Scientist: The target is a ribbon-helix-helix domain-containing protein from Gammaproteobacteria: MMLKRYLEQRHIDLDSGRSCLALEREYWQALEVLAYEDGWNNWRDFFYMRVLPDKPEDISLASHVRKMVTVFLFDEFDERRSSVGTVTHFQ

The starting nanobody, numbered sequentially, is: QLQLVESGGGLVQAGGSLRLSCTASGSTDVVGWFRQGPGKEREFVAYIALEDGRTYYADSVKGRFTISRDNAKNTLYLQMNSLKSEDTAVYYCAAVNRDSPGGGGVWGKGTRVTVSS

Computed backbone of the complex, before any changes:
């Protein structure tokens, strides 16, 4: 099964007033979850304020978004592990 | 606690100019402007990443709006030139501090801009 057959497009107001960004459905779902967990009302505000400002000029927008989703998911995982792992039963 | 205060909104004729201000009460990493026109969803206008000064503009305002910073006043400006009726909106300043990853962005209460023809 080829993952690109599940690409979904969403409109982003970038260059010409509107642009389309195509990502696998799982990345859209991750963006929405990350936006909610970071306290934003929608994924677009999260995208503009937390994702786009760190984009290097030499990589595509889609590549940057996938990278940032991955980074943020690791940050969420570390935060949850720290909270759950705060059990003092040694030493 | 980070707080943002916008000012500079008002009534202006098409083709005119306004400068909006956003004053922050604390450290910020990215500051952006958003707007919500009558009957429309809130939309992105521009941001500045303060560490390196990198800016980005929505295509609808590129070439007409300029975001800038006054470090001495901890104030960000949005210079709006060649205003059109389509620019009529409540303009919001929003900011992110990367050192507070568990909280969302901080929003101002907005300043109204009305462009008359």
């Amino acid at each position: 099964m080829m993952l690109k057959r599940y690409l979904e497009q969403r409109h982003i107001d970038l260059d010409s007033g509107r642009s389309c960004l195509a990502l696998e459905r799982e990345y859209w779902q991750a963006l929405e979850v990350l936006a909610y967990e970071d306290g934003w009302n929608n994924w677009r505000d999260f995208f503009y304020m937390r994702v786009l400002p760190d984009k290097p000029e030499d990589i595509s927008l889609a590549s940057h978004v996938r990278k940032m989703v991955t980074v943020f998911l690791f940050d969420e995982f570390d935060e949850r592990r720290s909270s759950v792992g705060t059990v003092t039963h040694f030493q | 606690q980070l707080q943002l205060v916008e000012s500079g909104g008002g009534l202006v004729q098409a083709g005119g100019s306004l400068r909006l201000s956003c004053t922050a009460s604390g450290s910020t990493d990215v500051v952006g402007w958003f707007r919500q026109g009558p009957g429309k969803e809130r939309e992105f206008v521009a941001y500045i990443a303060l560490e390196d000064g990198r800016t980005y503009y929505a295509d609808s305002v590129k070439g007409r709006f300029t975001i800038s910073r006054d470090n001495a006043k901890n104030t960000l400006y949005l210079q709006m030139n060649s205003l059109k009726s389509e620019d009529t909106a409540v303009y919001y300043c929003a900011a992110v501090n990367r050192d507070s990853p568990g909280g969302g962005g901080v929003w101002g209460k907005g300043t109204r801009v009305t462009v008359s023809s």

Colleague: All structures and binding changes here are computed predictions, not observations.

Scientist: Binder Arg98 forms a salt bridge with target Asp54, and binder Gly104 a backbone-to-backbone hydrogen bond with target Asp38. Do p.Arg98Asn and p.Gly104Gln make a better or worse binder?

Colleague: A far worse one, by prediction. No reliable pose emerges, but neutral asparagine cannot keep the salt bridge, which may contribute.

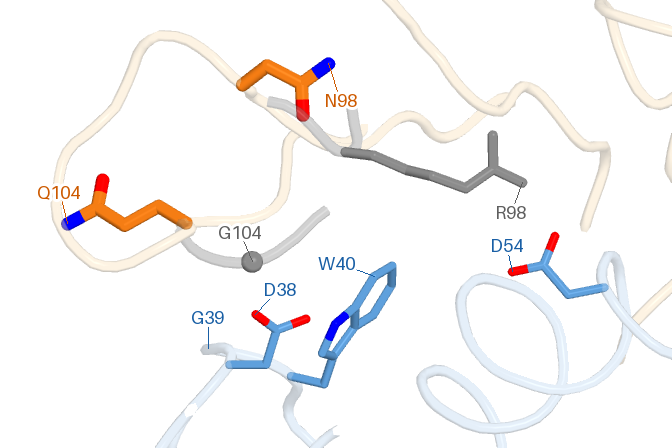
Edits p.Arg98Asn and p.Gly104Gln overlaid on the earlier pose, with old side chains gray, new ones orange, and target residues including Asp38 and Asp54 blue. Only one of the repeated predictions is pictured each time, with dashes for its possible hydrogen bonds; the description keeps to bonds found in a majority of the models.

Scientist: How is binding affected by p.Thr28Ala, where the binder makes no steady contact, with p.Arg98Ser at that salt bridge?

Colleague: Negatively, in the prediction. The pose is uncertain, though losing the positive charge is again a plausible cause.

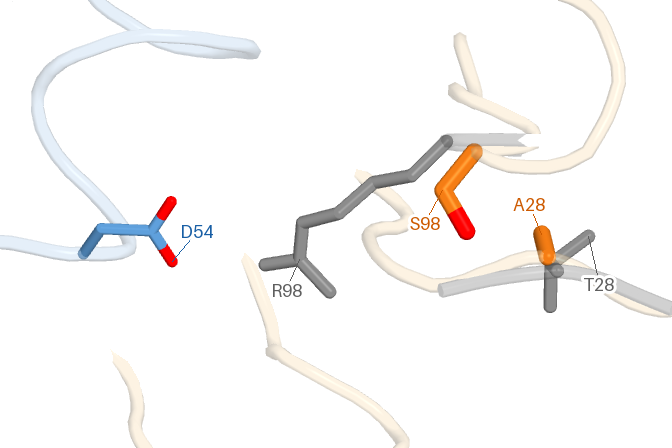
Edits p.Thr28Ala and p.Arg98Ser, with target Asp54.

Scientist: Binder Gly104 bonds to target Asp38, while Gly105 grazes target Asp38 and Trp40. Are p.Gly104His and p.Gly105Val tolerated?

Colleague: No, predicted affinity drops. With no dependable pose, the reason is unclear; branched valine may restrict the loop unfavorably.

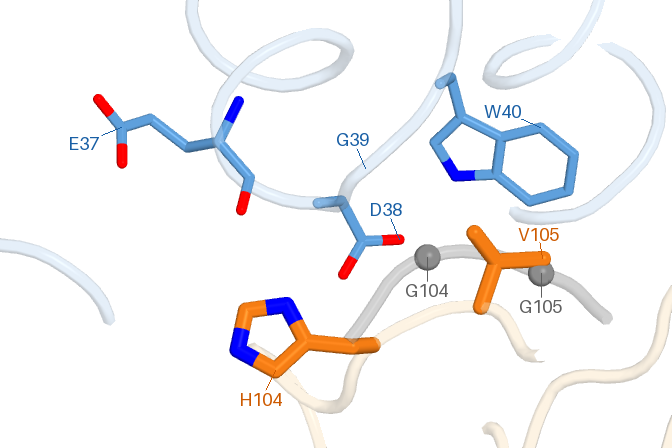
Edits p.Gly104His and p.Gly105Val, with target Asp38 and Trp40.

Scientist: Binder Arg54 hydrogen-bonds to the backbone of target Lys55. Is the binder better or worse with p.Arg54Tyr plus p.Gly105Glu, beside target Asp38 and Trp40?

Colleague: It is predicted to be much worse, and cannot be placed confidently. Removing a positive charge and adding a negative one probably suits this acidic surface poorly.

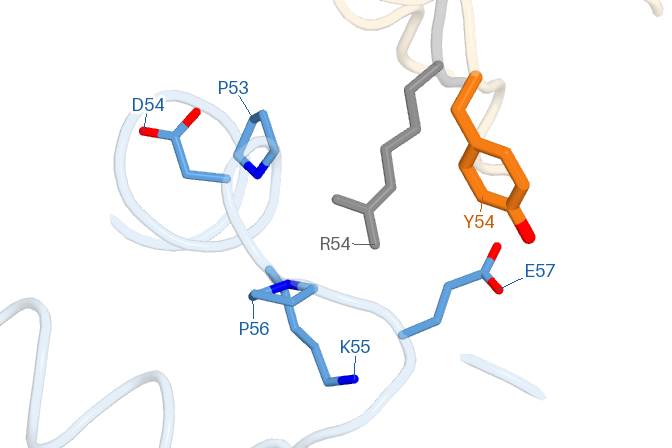
Edit p.Arg54Tyr overlaid on the earlier pose, with target Asp54, Lys55 and Glu57.

Scientist: Binder Gly102 only brushes target Glu37 and Asp38, as Gly105 does target Asp38 and Trp40. How do p.Gly102Leu and p.Gly105Pro affect binding?

Colleague: Positively, by prediction, so this mutant becomes the incumbent on which edits build. Leu102 rests against target Leu34 and Asp38, and Pro105 against target Gly39 and Trp40. The backbones of binder Asn97 and Ser100 gain hydrogen bonds to target Arg50, and binder Pro101 meets target Phe72. Added nonpolar surface and a stiffer loop may both help, though their shares cannot be separated.

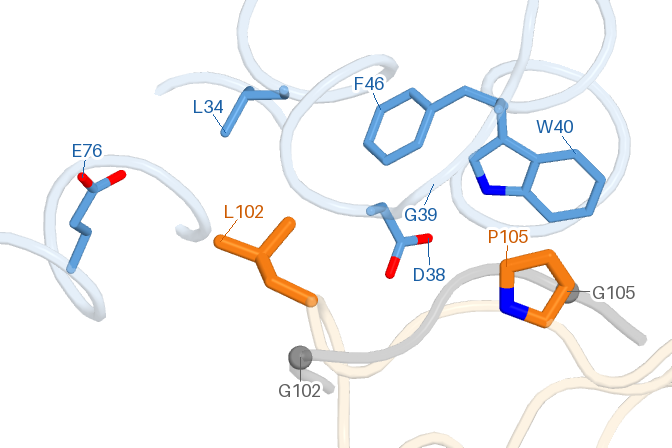
Edits p.Gly102Leu and p.Gly105Pro, with target Leu34, Asp38, Gly39 and Trp40.

Scientist: Binder Arg54 now bonds to the target backbone at Pro53 and Lys55, and Leu102 lies against target Leu34 and Asp38. Are p.Arg54Phe and p.Leu102Ile tolerated?

Colleague: No, computed affinity falls sharply, leaving no trustworthy pose. Phenylalanine's ring cannot make those hydrogen bonds, and isoleucine branches closer to the backbone; either could matter.

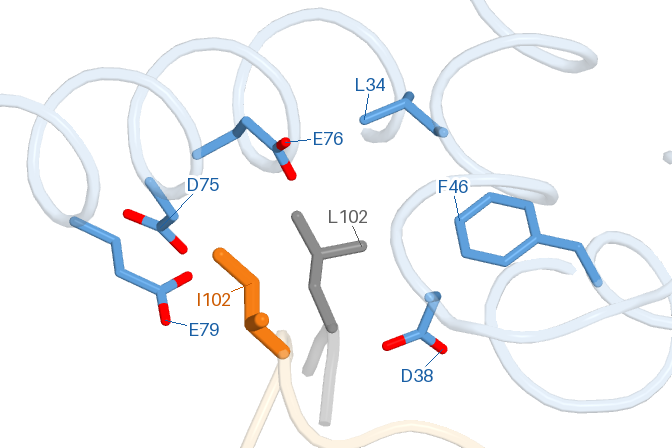
Edit p.Leu102Ile, with target Leu34, Asp38 and Phe46.

Scientist: Binder Tyr47 sits against target Tyr48, Leu52 and Pro53, while Ala95 skims target Met49. Better or worse with p.Tyr47Arg and p.Ala95Tyr?

Colleague: Far worse, as modelled. Arg47 bonds to the backbone of target Tyr48 and touches target Met49 and Pro53, Tyr95 finds no steady partner, and binder Tyr56 loses its packing against target Asp15. A charge on this nonpolar patch may be costly, as may the bulk at binder position 95.

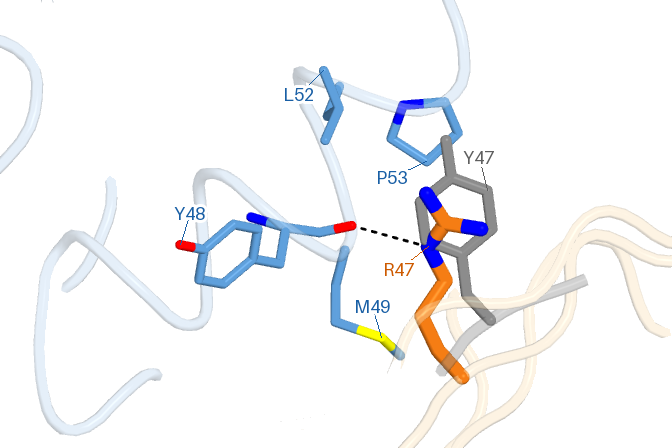
Edit p.Tyr47Arg, with target Tyr48, Met49, Leu52 and Pro53.

Scientist: Binder Gly32 and Ala94 both lightly touch target Met49. How does binding respond to p.Gly32Met and p.Ala94Met?

Colleague: Very negatively, in the prediction. There is no reliable pose to inspect, but these small residues may occupy spaces too tight for two methionines.

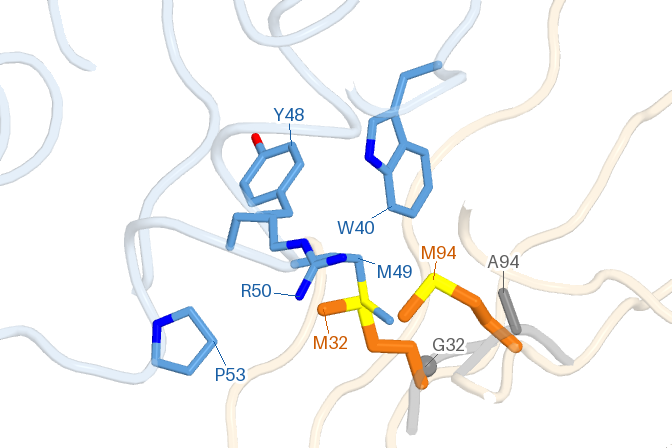
Edits p.Gly32Met and p.Ala94Met overlaid on the earlier pose, with target Trp40 and Met49.

Scientist: Binder Leu102 contacts target Leu34 and Asp38, and Pro105 target Gly39 and Trp40. Does affinity survive p.Leu102Val and p.Pro105Ile?

Colleague: No, a large loss is predicted, and the pose is unresolved. Both replacements are nonpolar, so leucine's reach or proline's rigidity probably matters beyond hydrophobicity.

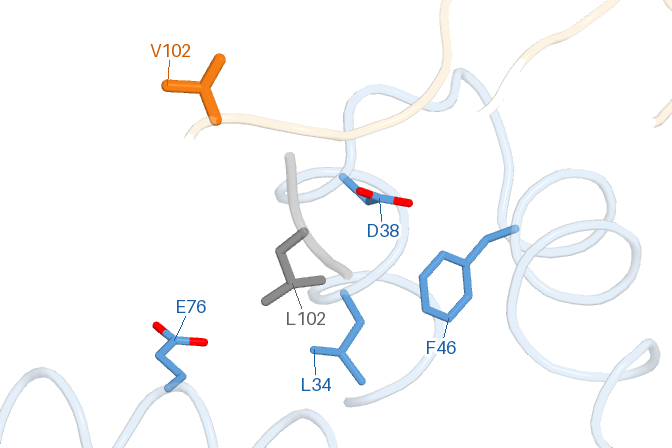
Edit p.Leu102Val overlaid on the earlier pose, with target Leu34 and Asp38.

Scientist: The backbones of binder Ser100 and Pro101 bond to target Arg50, and the proline also touches target Phe72. Do p.Ser100Asn and p.Pro101Arg make a better or worse binder?

Colleague: A worse one, as computed. Asn100 exchanges its bond for contact with target Val71 and Asp75. Arg101 keeps its backbone bond but leaves target Phe72, which binder Leu102 now touches. Losing proline's ring may rearrange the loop.

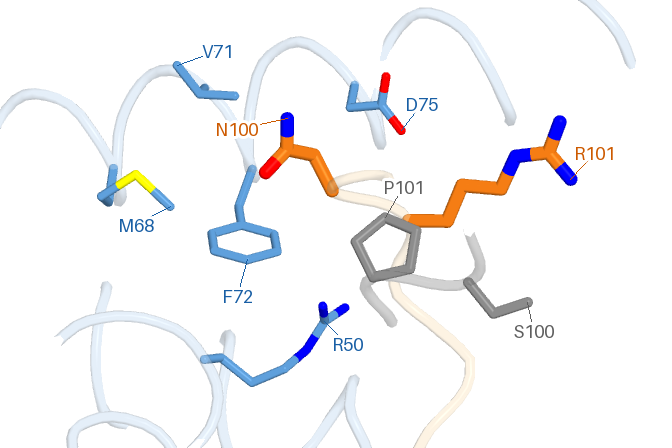
Edits p.Ser100Asn and p.Pro101Arg, with target Arg50, Val71, Phe72 and Asp75.

Scientist: Binder Tyr47 covers target Tyr48, Leu52 and Pro53, and Gly104's backbone bonds to target Asp38. How is binding affected by p.Tyr47Leu and p.Gly104His?

Colleague: It isn't, really, by prediction, so the incumbent stays. Leu47 retains target Leu52 and Pro53, while His104 only grazes target Asp38 and Trp40. Binder Val31 replaces Val30 against target Met49 and Pro53, and binder Phe34 shifts from target Asp45 to Tyr48. Leucine seems to preserve enough nonpolar contact, though the edits could offset each other.

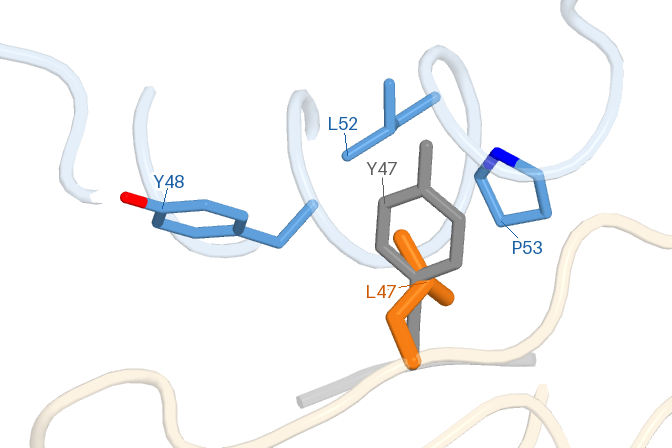
Edit p.Tyr47Leu, with the old binder overlaid on the new pose beside target Tyr48, Leu52 and Pro53.

Scientist: Are p.Ser100Asn and p.Leu102Gly tolerated, given serine's backbone bond to target Arg50 and leucine's contact with target Leu34 and Asp38?

Colleague: No, expected affinity drops steeply. No convincing pose remains; glycine presumably gives up leucine's packing and loosens the loop.

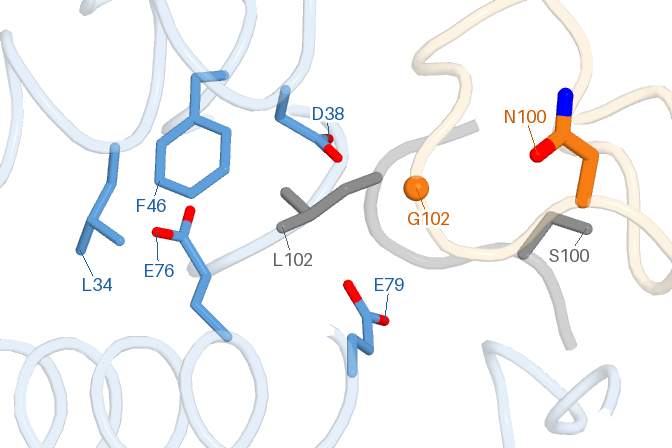
Edits p.Ser100Asn and p.Leu102Gly, with target Leu34, Asp38 and Glu76.

Scientist: Binder Tyr56 hydrogen-bonds to the target backbone at Asp13, Leu14 and Asp15, and leans on target Leu14, Asp15, Tyr48 and Leu52. Better or worse with p.Tyr56Phe plus p.Ser100Asn, at the bond to target Arg50?

Colleague: Better, by prediction, and both edits join the incumbent. Phe56 loses the hydrogen bonds but packs against all those residues. Asn100 keeps the backbone bond, and binder Leu102 gains target Phe72. Perhaps the hydroxyl's bonds do not repay the cost of shedding water, but neither edit can be credited alone.

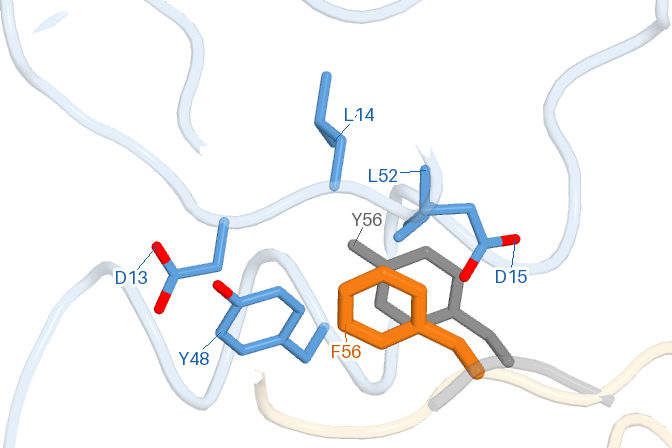
Edit p.Tyr56Phe, with target Asp13, Leu14, Asp15, Tyr48 and Leu52.

Scientist: Binder Arg98 pairs with target Asp54, and Pro101 rests on target Phe72. How do p.Arg98Pro and p.Pro101Arg affect binding?

Colleague: Very negatively, as modelled. Pro98 has no steady contact, Arg101's backbone bonds to target Arg50, and binder Leu102 trades target Leu34 for Asp75. An arginine elsewhere in the loop apparently cannot make up for the lost salt bridge and ring packing.

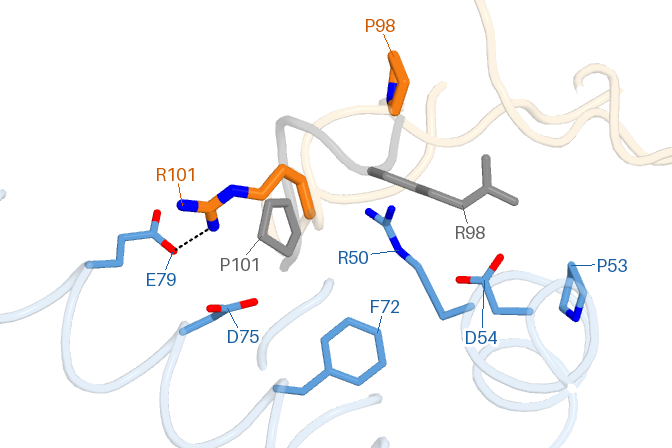
Edits p.Arg98Pro and p.Pro101Arg, with target Arg50, Asp54 and Phe72.

Scientist: Binder Asn97 and Asn100 both bond through their backbones to target Arg50. Are p.Asn97Pro and p.Asn100Tyr tolerated?

Colleague: No, predicted affinity is lost. Pro97 makes no lasting contact, and Tyr100 only brushes target Arg50. Binder Arg98 and Pro101 also lose target Asp54 and Phe72, respectively, suggesting a change in loop shape.

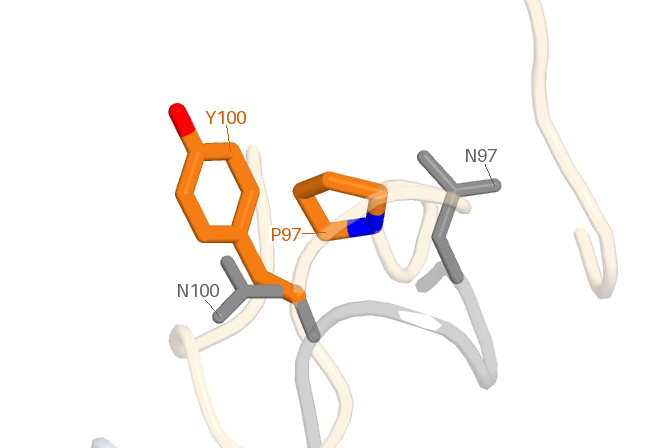
Edits p.Asn97Pro and p.Asn100Tyr, with no target residue close enough to draw.

Scientist: Is the binder better or worse with p.Arg98Met and p.Pro101Asn, at the salt bridge to target Asp54 and the contact with target Phe72?

Colleague: Much worse, in the prediction. Met98 lies against target Arg50 and Asp54, while Asn101 skims target Arg50 and Asp75. Neutral packing may be a poor substitute for charge pairing, though the missing proline could also be responsible.

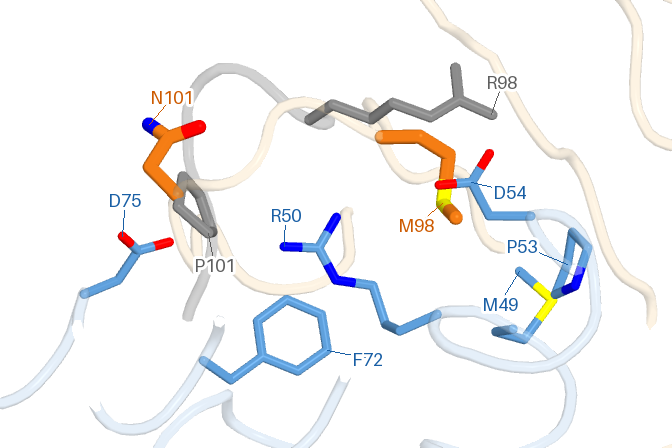
Edits p.Arg98Met and p.Pro101Asn, with target Arg50, Asp54, Phe72 and Asp75.

Scientist: Binder Val30 touches target Met49 and Pro53, and Arg54 bonds to the target backbone at Pro53 and Lys55. How is binding affected by p.Val30Ala and p.Arg54Lys?

Colleague: Very negatively, by prediction. Ala30 scarcely reaches those partners, and Lys54 switches to a salt bridge with target Glu57. Binder Val96 gains target Met49, while Arg98 loses packing against target Asp54. Charge is preserved, so valine's bulk or arginine's forked hydrogen-bonding group may be what is missed.

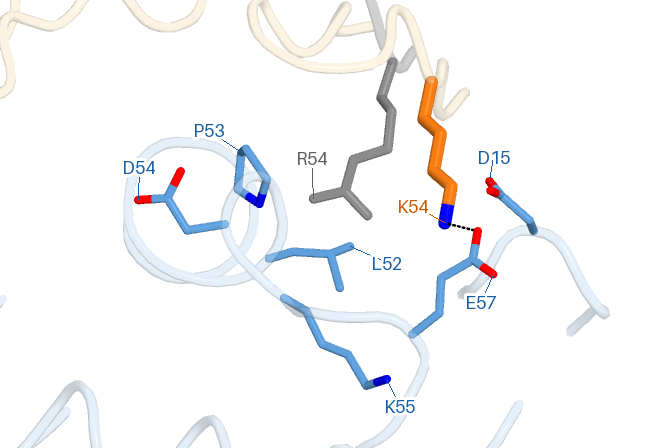
Edit p.Arg54Lys, with target Pro53, Lys55 and Glu57.

Scientist: Which design is best overall?

Colleague: The incumbent carrying p.Tyr56Phe, p.Ser100Asn, p.Gly102Leu and p.Gly105Pro. It is predicted to bind far better than the start, with moderate confidence in its interface: QLQLVESGGGLVQAGGSLRLSCTASGSTDVVGWFRQGPGKEREFVAYIALEDGRTFYADSVKGRFTISRDNAKNTLYLQMNSLKSEDTAVYYCAAVNRDNPLGGPVWGKGTRVTVSS

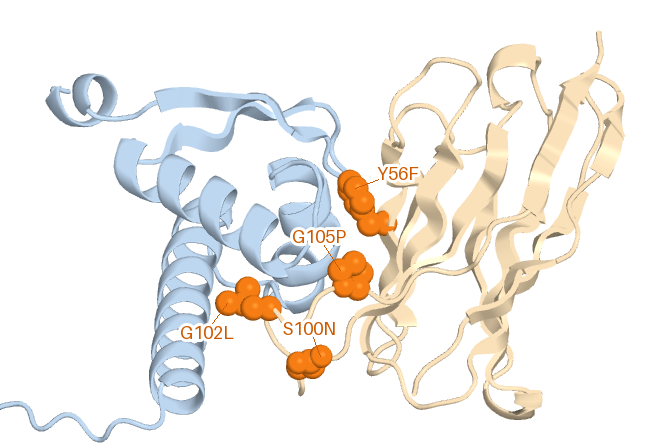
The final complex, target pale blue and binder pale orange, with side chains that differ from the start as orange spheres.

Scientist: What does this target want from a binder?

Colleague: The predictions favor a shaped, nonpolar loop: binder Pro101 on target Phe72, Leu102 against target Leu34 and Phe72, and Pro105 on target Trp40. That loop's backbone bonds to target Arg50 through positions 97 and 100, and to target Asp38 through 102 to 104.

They also favor nonpolar cover for target Tyr48, Met49, Leu52 and Pro53, from binder Val30, Phe34, Phe44, Phe56 and Tyr47, where leucine may also serve. Binder Arg98 supplies a salt bridge to target Asp54, and binder Arg54 donates hydrogen bonds to the nearby target backbone.

Because the edits come in pairs, individual preferences remain inferences. Still, the predictions argue against replacing those arginines or loop prolines, reshaping Leu102, putting proline at binder position 97, adding charge at 47 or 105, or crowding 32, 94 and 95.